Student: One arginine stands out in this site, the only positive charge in a patch of mostly hydrophobic strand residues and polar loops. The target is glutamyl-tRNA synthetase from Mycoplasmatota, possibly just one domain: MSKTINFKSTIKQNGEEQIIEFSSPVTIEKEGKFEVFSFTEPNSDVHNRIELSEDEINIFASSTTVVLKKGNPIEFPLSIYLEDGTEQTFELVSEWIRDDFLKSNYYLFEYTLSRVVGSESVLIGSYTIELTIV

The starting design is a 93-residue minibinder: SEERRERIRRAVFRLMFRFLRDEDPDDEEAMEAFLEEVRRVYREGYGDELSDEEVEARVERVRRIVKRIGELLKKYGWAAALMFLALFLLEND

This is the structural model for those sequences.
């Protein structure tokens, strides 16, 4: 039986709130402690993979991974390519804020990302992700 | 003032996000219409504090950012787009 994921992201950045929503066919598998959701965004070839567990969440976008660990802010590097071909790397901190896994077909989690510059940390934004399996 | 600059940044961010959500950065007509809105925000927000040349430099910077984010959105998808949009908005220039 084919399943569909309804993906919703509520974004709070720069004092603004935005919502991104879409639906896509999804493949759901178990890999160790993780429940793994694999789907392609509508109208693109971009593949997405989200691995959920009670204490760790991994978000894969191409070659980039955001790791969330409950109770433990995570420092990680993120590299992007600039227009002149150089690679720029940012030091980020991800922080798991809250979650709600009350039903087997509904998953909610919220996290923040901050940019580390020297000894300081600057909030980028907060992101609430809701996954609904239909 | 700092409050005015923050209001202008928020307005430009709002336009960039809407454009990336609703339009294709490779569509030149849509891009130019979007940049006219950005230009208006800078002119109305800063008034005489920016010359026409300074406004155009900022508009061209917005064009470059939006094109780059559009490419990254195609590569990484909407599920990850929020990280990249926010990072580019925080980039120093």
């Amino acid at each position: 039986m084919s399943k569909t994921i309804n993906f919703k992201s509520t974004i709070k950045q720069n004092g603004e709130e935005q919502i991104i929503e879409f639906s896509s066919p999804v493949t759901i598998e178990k890999e160790g402690k993780f429940e793994v959701f694999s789907f392609t965004e509508p109208n693109s070839d971009v593949h997405n993979r989200i691995e959920l567990s009670e204490d760790e969440i991994n978000i894969f976008a191409s070659s980039t991974t955001v790791v969330l660990k409950k109770g433990n802010p995570i420092e990680f590097p993120l590299s992007i390519y600039l227009e002149d071909g150089t690679e720029q790397t940012f030091e980020l901190v991800s922080e798991w804020i809250r979650d709600d896994f009350l039903k087997s077909n509904y998953y909610l989690f919220e996290y923040t990302l901050s940019r580390v510059v020297g000894s300081e940390s600057v909030l980028i934004g907060s992101y609430t992700i809701e996954l609904t399996i239909v | 003032s700092e409050e005015r600059r923050e209001r202008i940044r928020r307005a430009v961010f709002r336009l960039m996000f809407r454009f990336l959500r609703d339009e294709d950065p490779d569509d030149e007509e849509a891009m130019e219409a979007f940049l006219e809105e950005v230009r208006r925000v800078y002119r109305e927000g800063y008034g005489d504090e920016l010359s026409d040349e300074e406004v155009e430099a900022r508009v061209e910077r917005v064009r470059r950012i939006v094109k780059r984010i559009g490419e990254l959105l195609k590569k990484y998808g909407w599920a990850a787009a929020l990280m990249f949009l926010a990072l580019f908005l925080l980039e120093n220039d």

Tutor: Bear in mind that every structure and binding outcome here is computed, not measured.

Student: The start is our baseline, and with no reliable pose it has no contacts to lose. Is R14→T + M83→L + L87→F, in binder helices 1 and 4, affinity-enhancing, affinity-reducing or neutral?

Tutor: Predicted to be affinity-reducing. This variant has no reliable pose either, so contacts cannot explain why.

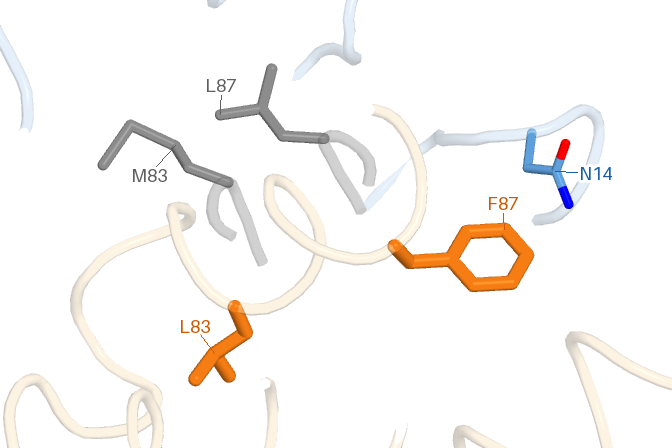
M83→L + L87→F near target N14, the old binder laid onto the new pose, with old side chains gray, new ones orange and target residues blue. Here and below, any dashes link polar atoms that lie close in one sampled model; the text goes by what most predictions agree on, which may be fewer bonds.

Student: Would A80→R + L89→R, both in helix 4 of that unplaced binder, help or hurt?

Tutor: Neither, by prediction. R80 hydrogen-bonds to target T64 and the backbone of I59, and R89 to target N14, but these bring no overall gain. The start remains the baseline.

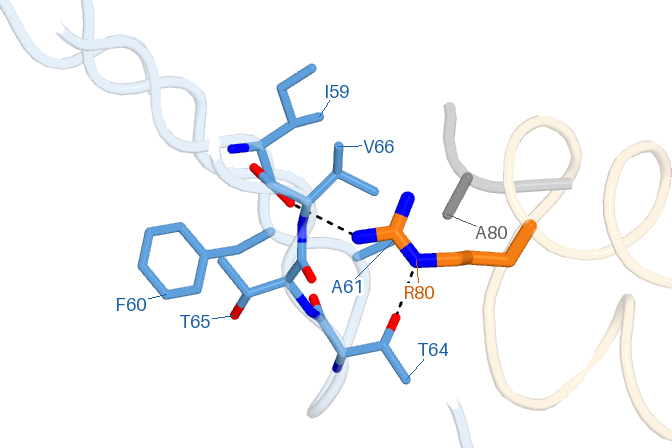
A80→R with target I59, A61 and T64.

Student: Can I order F13→Y + F84→M, in helices 1 and 4, without losing binding? Again there are no established contacts.

Tutor: Yes, predicted binding improves, and this becomes the baseline. Y13 lies against target Q13, N14 and E16, hydrogen-bonding to Q13, while M84 rests on target I80. A hydroxyl plausibly suits that polar turn and a flexible methionine the hydrophobic strand, though the credit is shared.

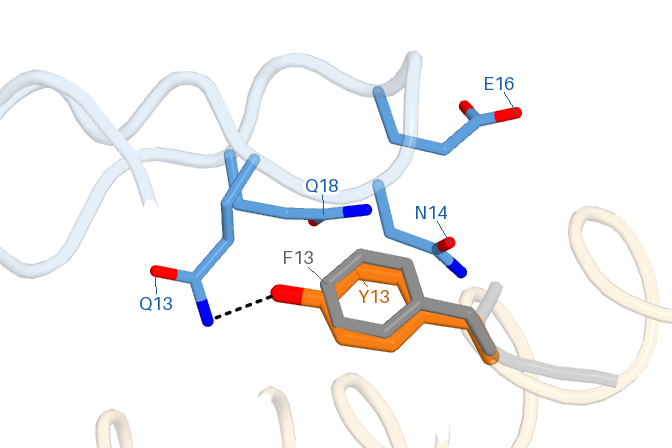
F13→Y with target Q13, N14, E16 and Q18.

Student: Binder loop residue W78 sits on target I20, and L87 on target F90 and R115. Would W78→N + L87→D destabilise the complex?

Tutor: Yes, the prediction is much worse, with no dependable pose. An aspartate near the arginine might look attractive, but both mutations put small polar groups on hydrophobic surface, which probably costs too much.

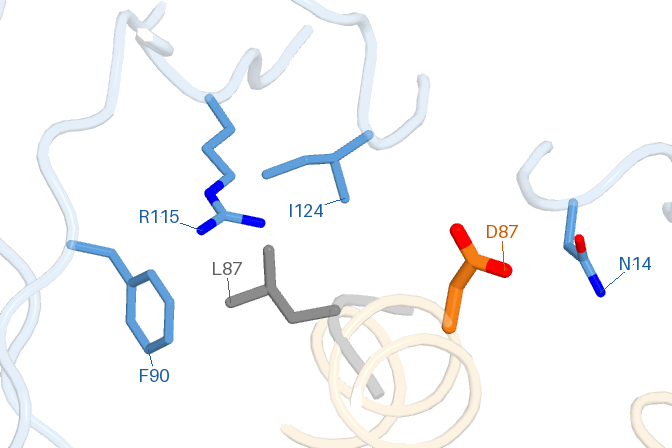
L87→D laid onto the earlier pose, with target F90, R115 and I124.

Student: In helix 1, R10 touches target N14, G15 and E16, and F17 covers target I11, Q18 and I20. How would you classify R10→Q + F17→L?

Tutor: Neutral in the model, so the baseline stays. Q10 keeps only target N14, and L17 only Q18. New contacts elsewhere, including a hydrogen bond from binder K75 to the backbone of target Y81, may compensate.

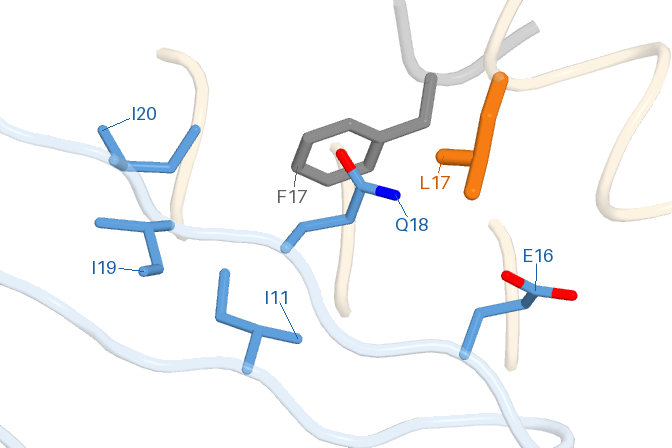
F17→L with target I11, Q18 and I20.

Student: Y76 in helix 3 only grazes the target around V46, S62 and Y81, and binder L90 grazes target L123. Does Y76→T + L90→F help or hurt?

Tutor: It is predicted to hurt, and the pose becomes uncertain. Such faint contacts don't explain that well, though threonine's poor fit to helices could contribute.

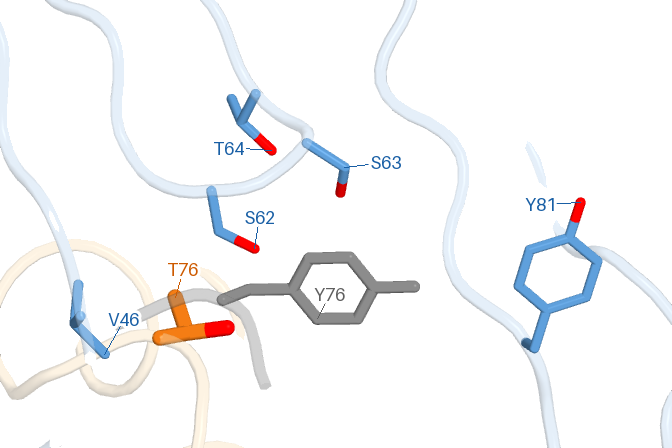
Y76→T with target V46, S62, T64 and Y81.

Student: Is Y13→F + L73→K + M83→Q safe to order? Y13 bonds to target Q13, L73 brushes target S44 and V46, and M83 nestles among target L78, L92 and L113.

Tutor: No, predicted binding drops and no clear pose remains. Losing the hydroxyl or putting an amide among leucines could each be responsible, and the lysine cannot be excluded.

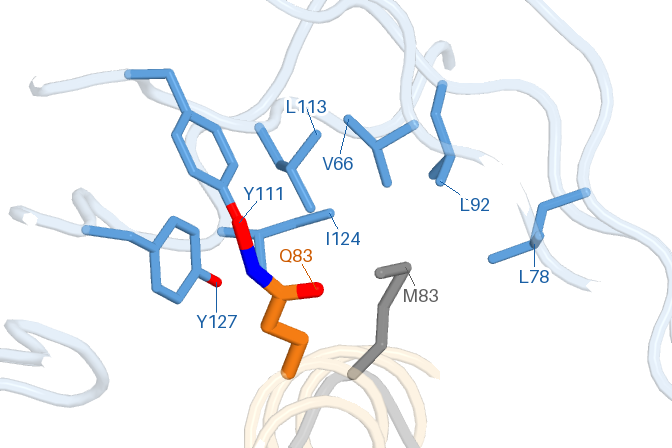
M83→Q with target L78, L92 and L113.

Student: Binder E91 forms a salt bridge with target R115, and F17 still covers target I11, Q18 and I20. Would you expect F17→Y + E91→G to destabilise things?

Tutor: Yes, the modelled complex is less stable. Y17 retains only target Q18, and G91 makes no lasting contact. The lost charge pair, lost hydrophobic cover and a helix-loosening glycine are all candidates.

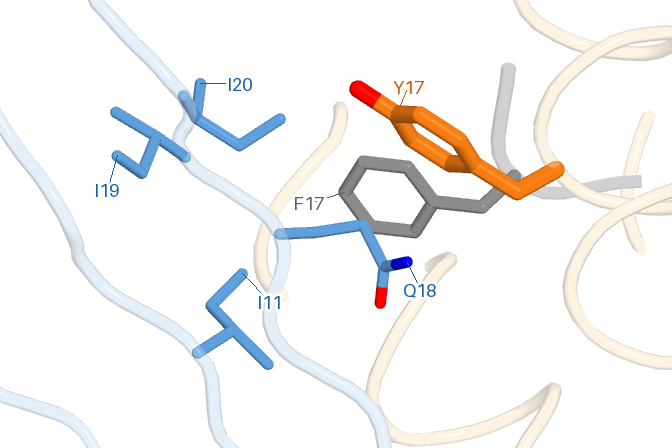
F17→Y with target I11, Q18 and I20.

Student: Binder loop residue A79 has no steady contact, and L90 just skims target L123. Where does A79→F + L90→N fall?

Tutor: Affinity-enhancing, by prediction, and it is the new baseline. F79 reaches target T64, V66 and L113, while N90 lightly touches target N14. Elsewhere, binder M83 gains target I124. The ring probably fills hydrophobic space that alanine leaves empty, although the two mutations aren't separated.

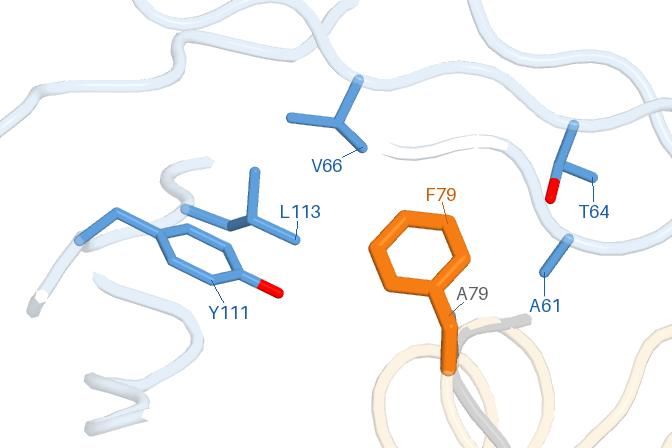
A79→F with target T64, V66 and L113.

Student: R14 forms a salt bridge with target E16, and K74 in helix 3 barely reaches target S44 and V46. Would R14→L + K74→E help or hurt?

Tutor: Hurt badly, in the prediction, leaving no trustworthy pose. Leucine cannot pair with a glutamate, and both mutations make the binder more negative against an acidic target, which may compound the loss.

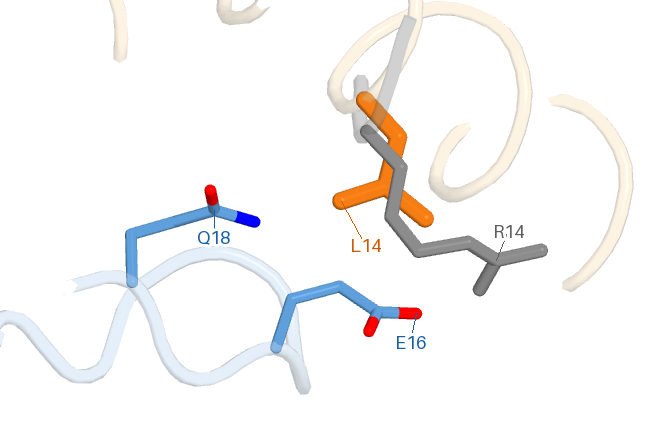
R14→L with target E16 and Q18.

Student: R10 now also pairs with target E16, and F79 lies on target T64, V66 and L113. Can I order R10→Q + F79→N without worrying?

Tutor: No, binding is expected to fall. Q10 only brushes the target turn, and N79 trades its hydrophobic contacts for a hydrogen bond to target S9. Binder F17 and R21 also lose contacts. R10→Q was tolerated earlier, so I suspect the missing ring, but this time a salt bridge goes too.

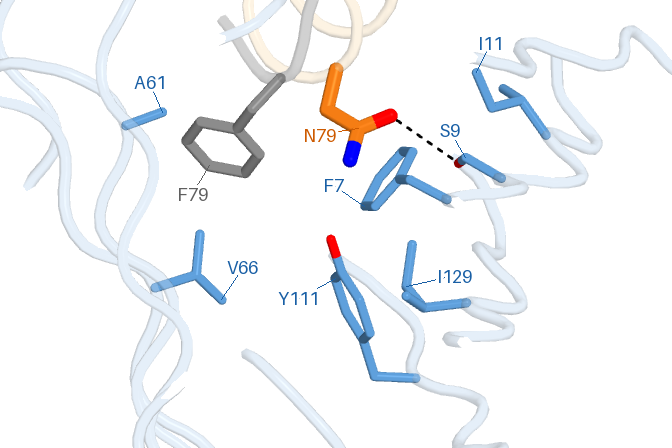
F79→N with target F7, S9 and V66.

Student: Binder loop residue E23 makes no stable contact, and M83 touches target L78, L92 and I124. Does E23→G + M83→I destabilise the complex?

Tutor: No, it is predicted to stabilise it, and the baseline takes both. I83 settles on target L78 and L113, and binder R21 gains a hydrogen bond to the backbone of target I19. Compact isoleucine may suit these leucines. G23 stays out of contact, but could matter through loop shape or charge.

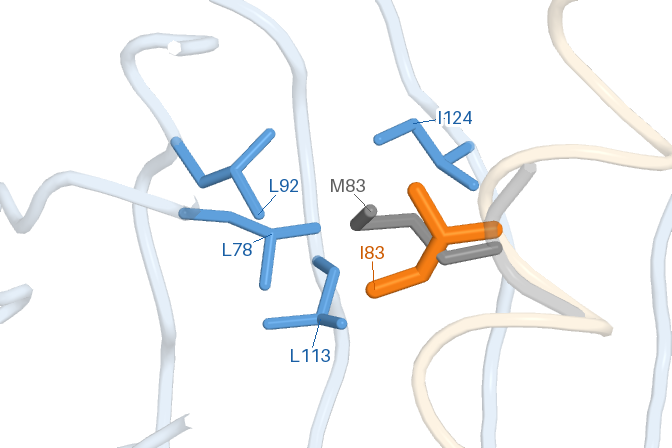
M83→I with target L78, L92, L113 and I124.

Student: Classify Y13→E + K74→H + M84→Y. Y13 holds target Q13, K74 is still marginal near target V46, and M84 lies across target I80 and F90.

Tutor: Strongly affinity-reducing in the model, with no settled pose. E13 would bring negative charge beside target E16, and Y84 a rigid ring with a hydroxyl onto a hydrophobic patch. Either could be costly, and H74's part is unknown.

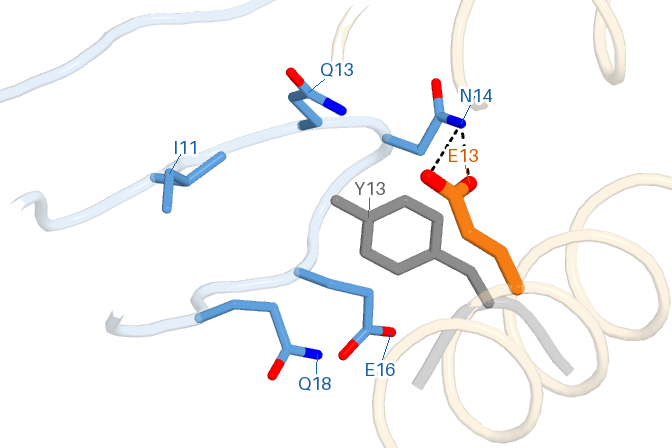
Y13→E with target Q13, N14 and E16.

Student: Would Y13→N + A86→H help or hurt? Y13 spans target Q13, N14 and E16, while A86 in helix 4 grazes target Q13, N14 and I124.

Tutor: It hurts predicted binding greatly. N13 scarcely reaches target N14. H86 bonds to that same asparagine and touches target I124, but binder L72 and L82 lose contacts. Asparagine seems too short to replace tyrosine, and histidine may crowd a tight spot.

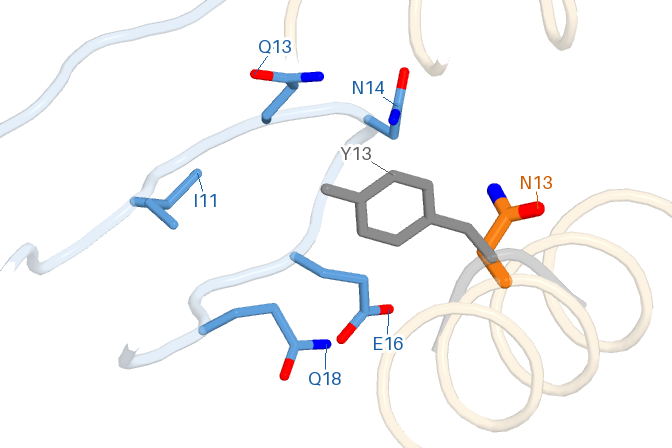
Y13→N with target Q13, N14 and E16.

Student: R9 barely meets target N14, and E71 in helix 3 sits near the like charge of target E83. Is R9→S + E71→K safe to order?

Tutor: Yes, predicted binding holds steady, though the baseline is unchanged. S9 loses contact and K71 forms a salt bridge with target E83. An exposed charge pair may be worth little in water, or the two effects may cancel.

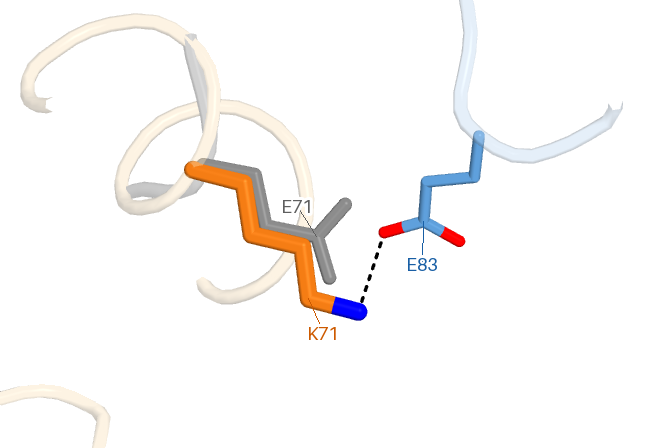
E71→K with target E83.

Student: F17 covers target I11, Q18 and I20, and M84 covers target I80 and F90. Would F17→L + M84→F destabilise the complex?

Tutor: Yes, severely, by prediction. L17 keeps only target Q18, and F84 touches target L78 and I80 but leaves F90. F17→L appeared in a neutral variant on an earlier baseline, so suspicion leans toward F84. Every design with a ring at 84 fares relatively poorly, suggesting a shape mismatch, though none isolates it.

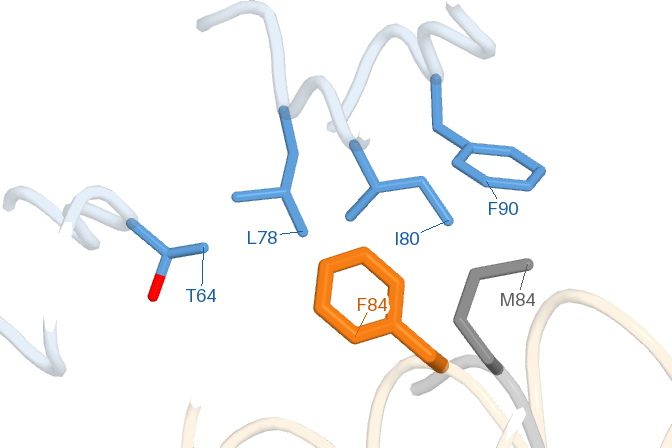
M84→F with target L78, I80 and F90.

Student: Binder L87 currently rests on target F90. How would you classify L87→I alone?

Tutor: Predicted to be affinity-enhancing, and it joins the baseline. I87 keeps target F90 and adds R115. Here the credit belongs to one mutation. With size and hydrophobicity unchanged, the branching probably fits this surface better.

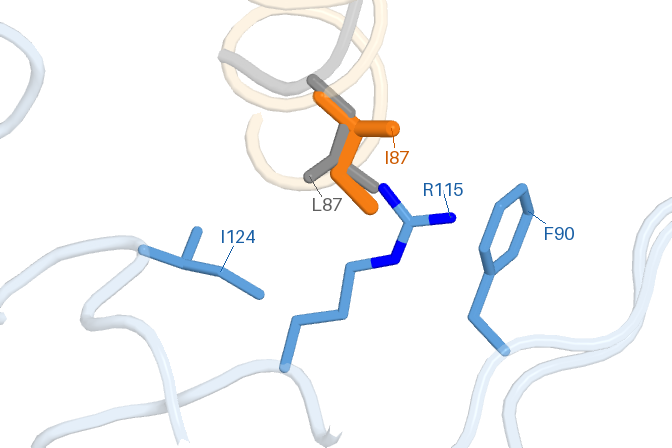
L87→I with target F90, R115 and I124.

Student: Does A33→E + L82→P + L89→F help or hurt? A33 in helix 2 has no steady contact, and L89 skims target N14. Binder L82 touches target I11 and I20, and its backbone bonds to target Q13.

Tutor: It helps in the prediction, and all three carry forward. P82 keeps target I11 and the backbone bond, E33 stays out of contact, and F89 still only skims N14. Binder R21 gains target Q18 and I20, and R68 pairs with target E83. Proline may steady the beginning of helix 4, but the mutated residues' own contacts don't explain the gain.

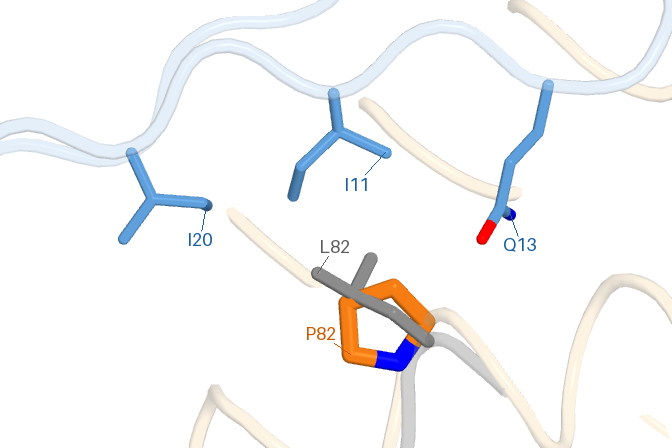
L82→P with target I11, Q13 and I20.

Student: Which design comes out best overall?

Tutor: That one, predicted to be far better than the start, with a confident interface: SEERRERIRRAVYRLMFRFLRDGDPDDEEAMEEFLEEVRRVYREGYGDELSDEEVEARVERVRRIVKRIGELLKKYGWFAAPIMLAIFFNEND

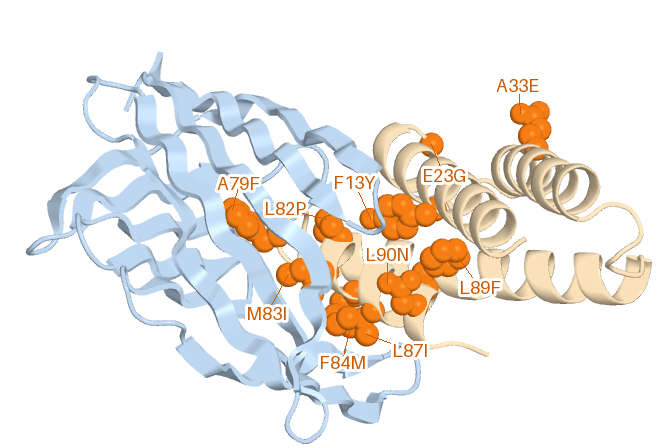
The whole final complex, target pale blue and binder pale orange, with side chains that differ from the start as orange spheres.

Student: So what does this target want from a binder?

Tutor: The predictions favor a hydrophobic center with well-matched shapes. Binder F79 now sits among target F7, I50, I59 and I129, while W78 and F17 cover target I20. Helix 4 does best with non-aromatic hydrophobes: I83 against target L113 and I124, M84 against I80 and F90, and I87 against F90 and I124.

At the polar edge, they favor tyrosine at binder 13, bonding to target Q13, and arginines at 10 and 14, facing target E16. Binder R21, R68 and N90 add polar links to target Q18, E83 and N14.

They disfavor small polar residues in the center, rings at 84, and replacing Y13 or R14, though those lessons come from combined mutations. A new hydrogen bond or salt bridge is not enough to expect tighter binding.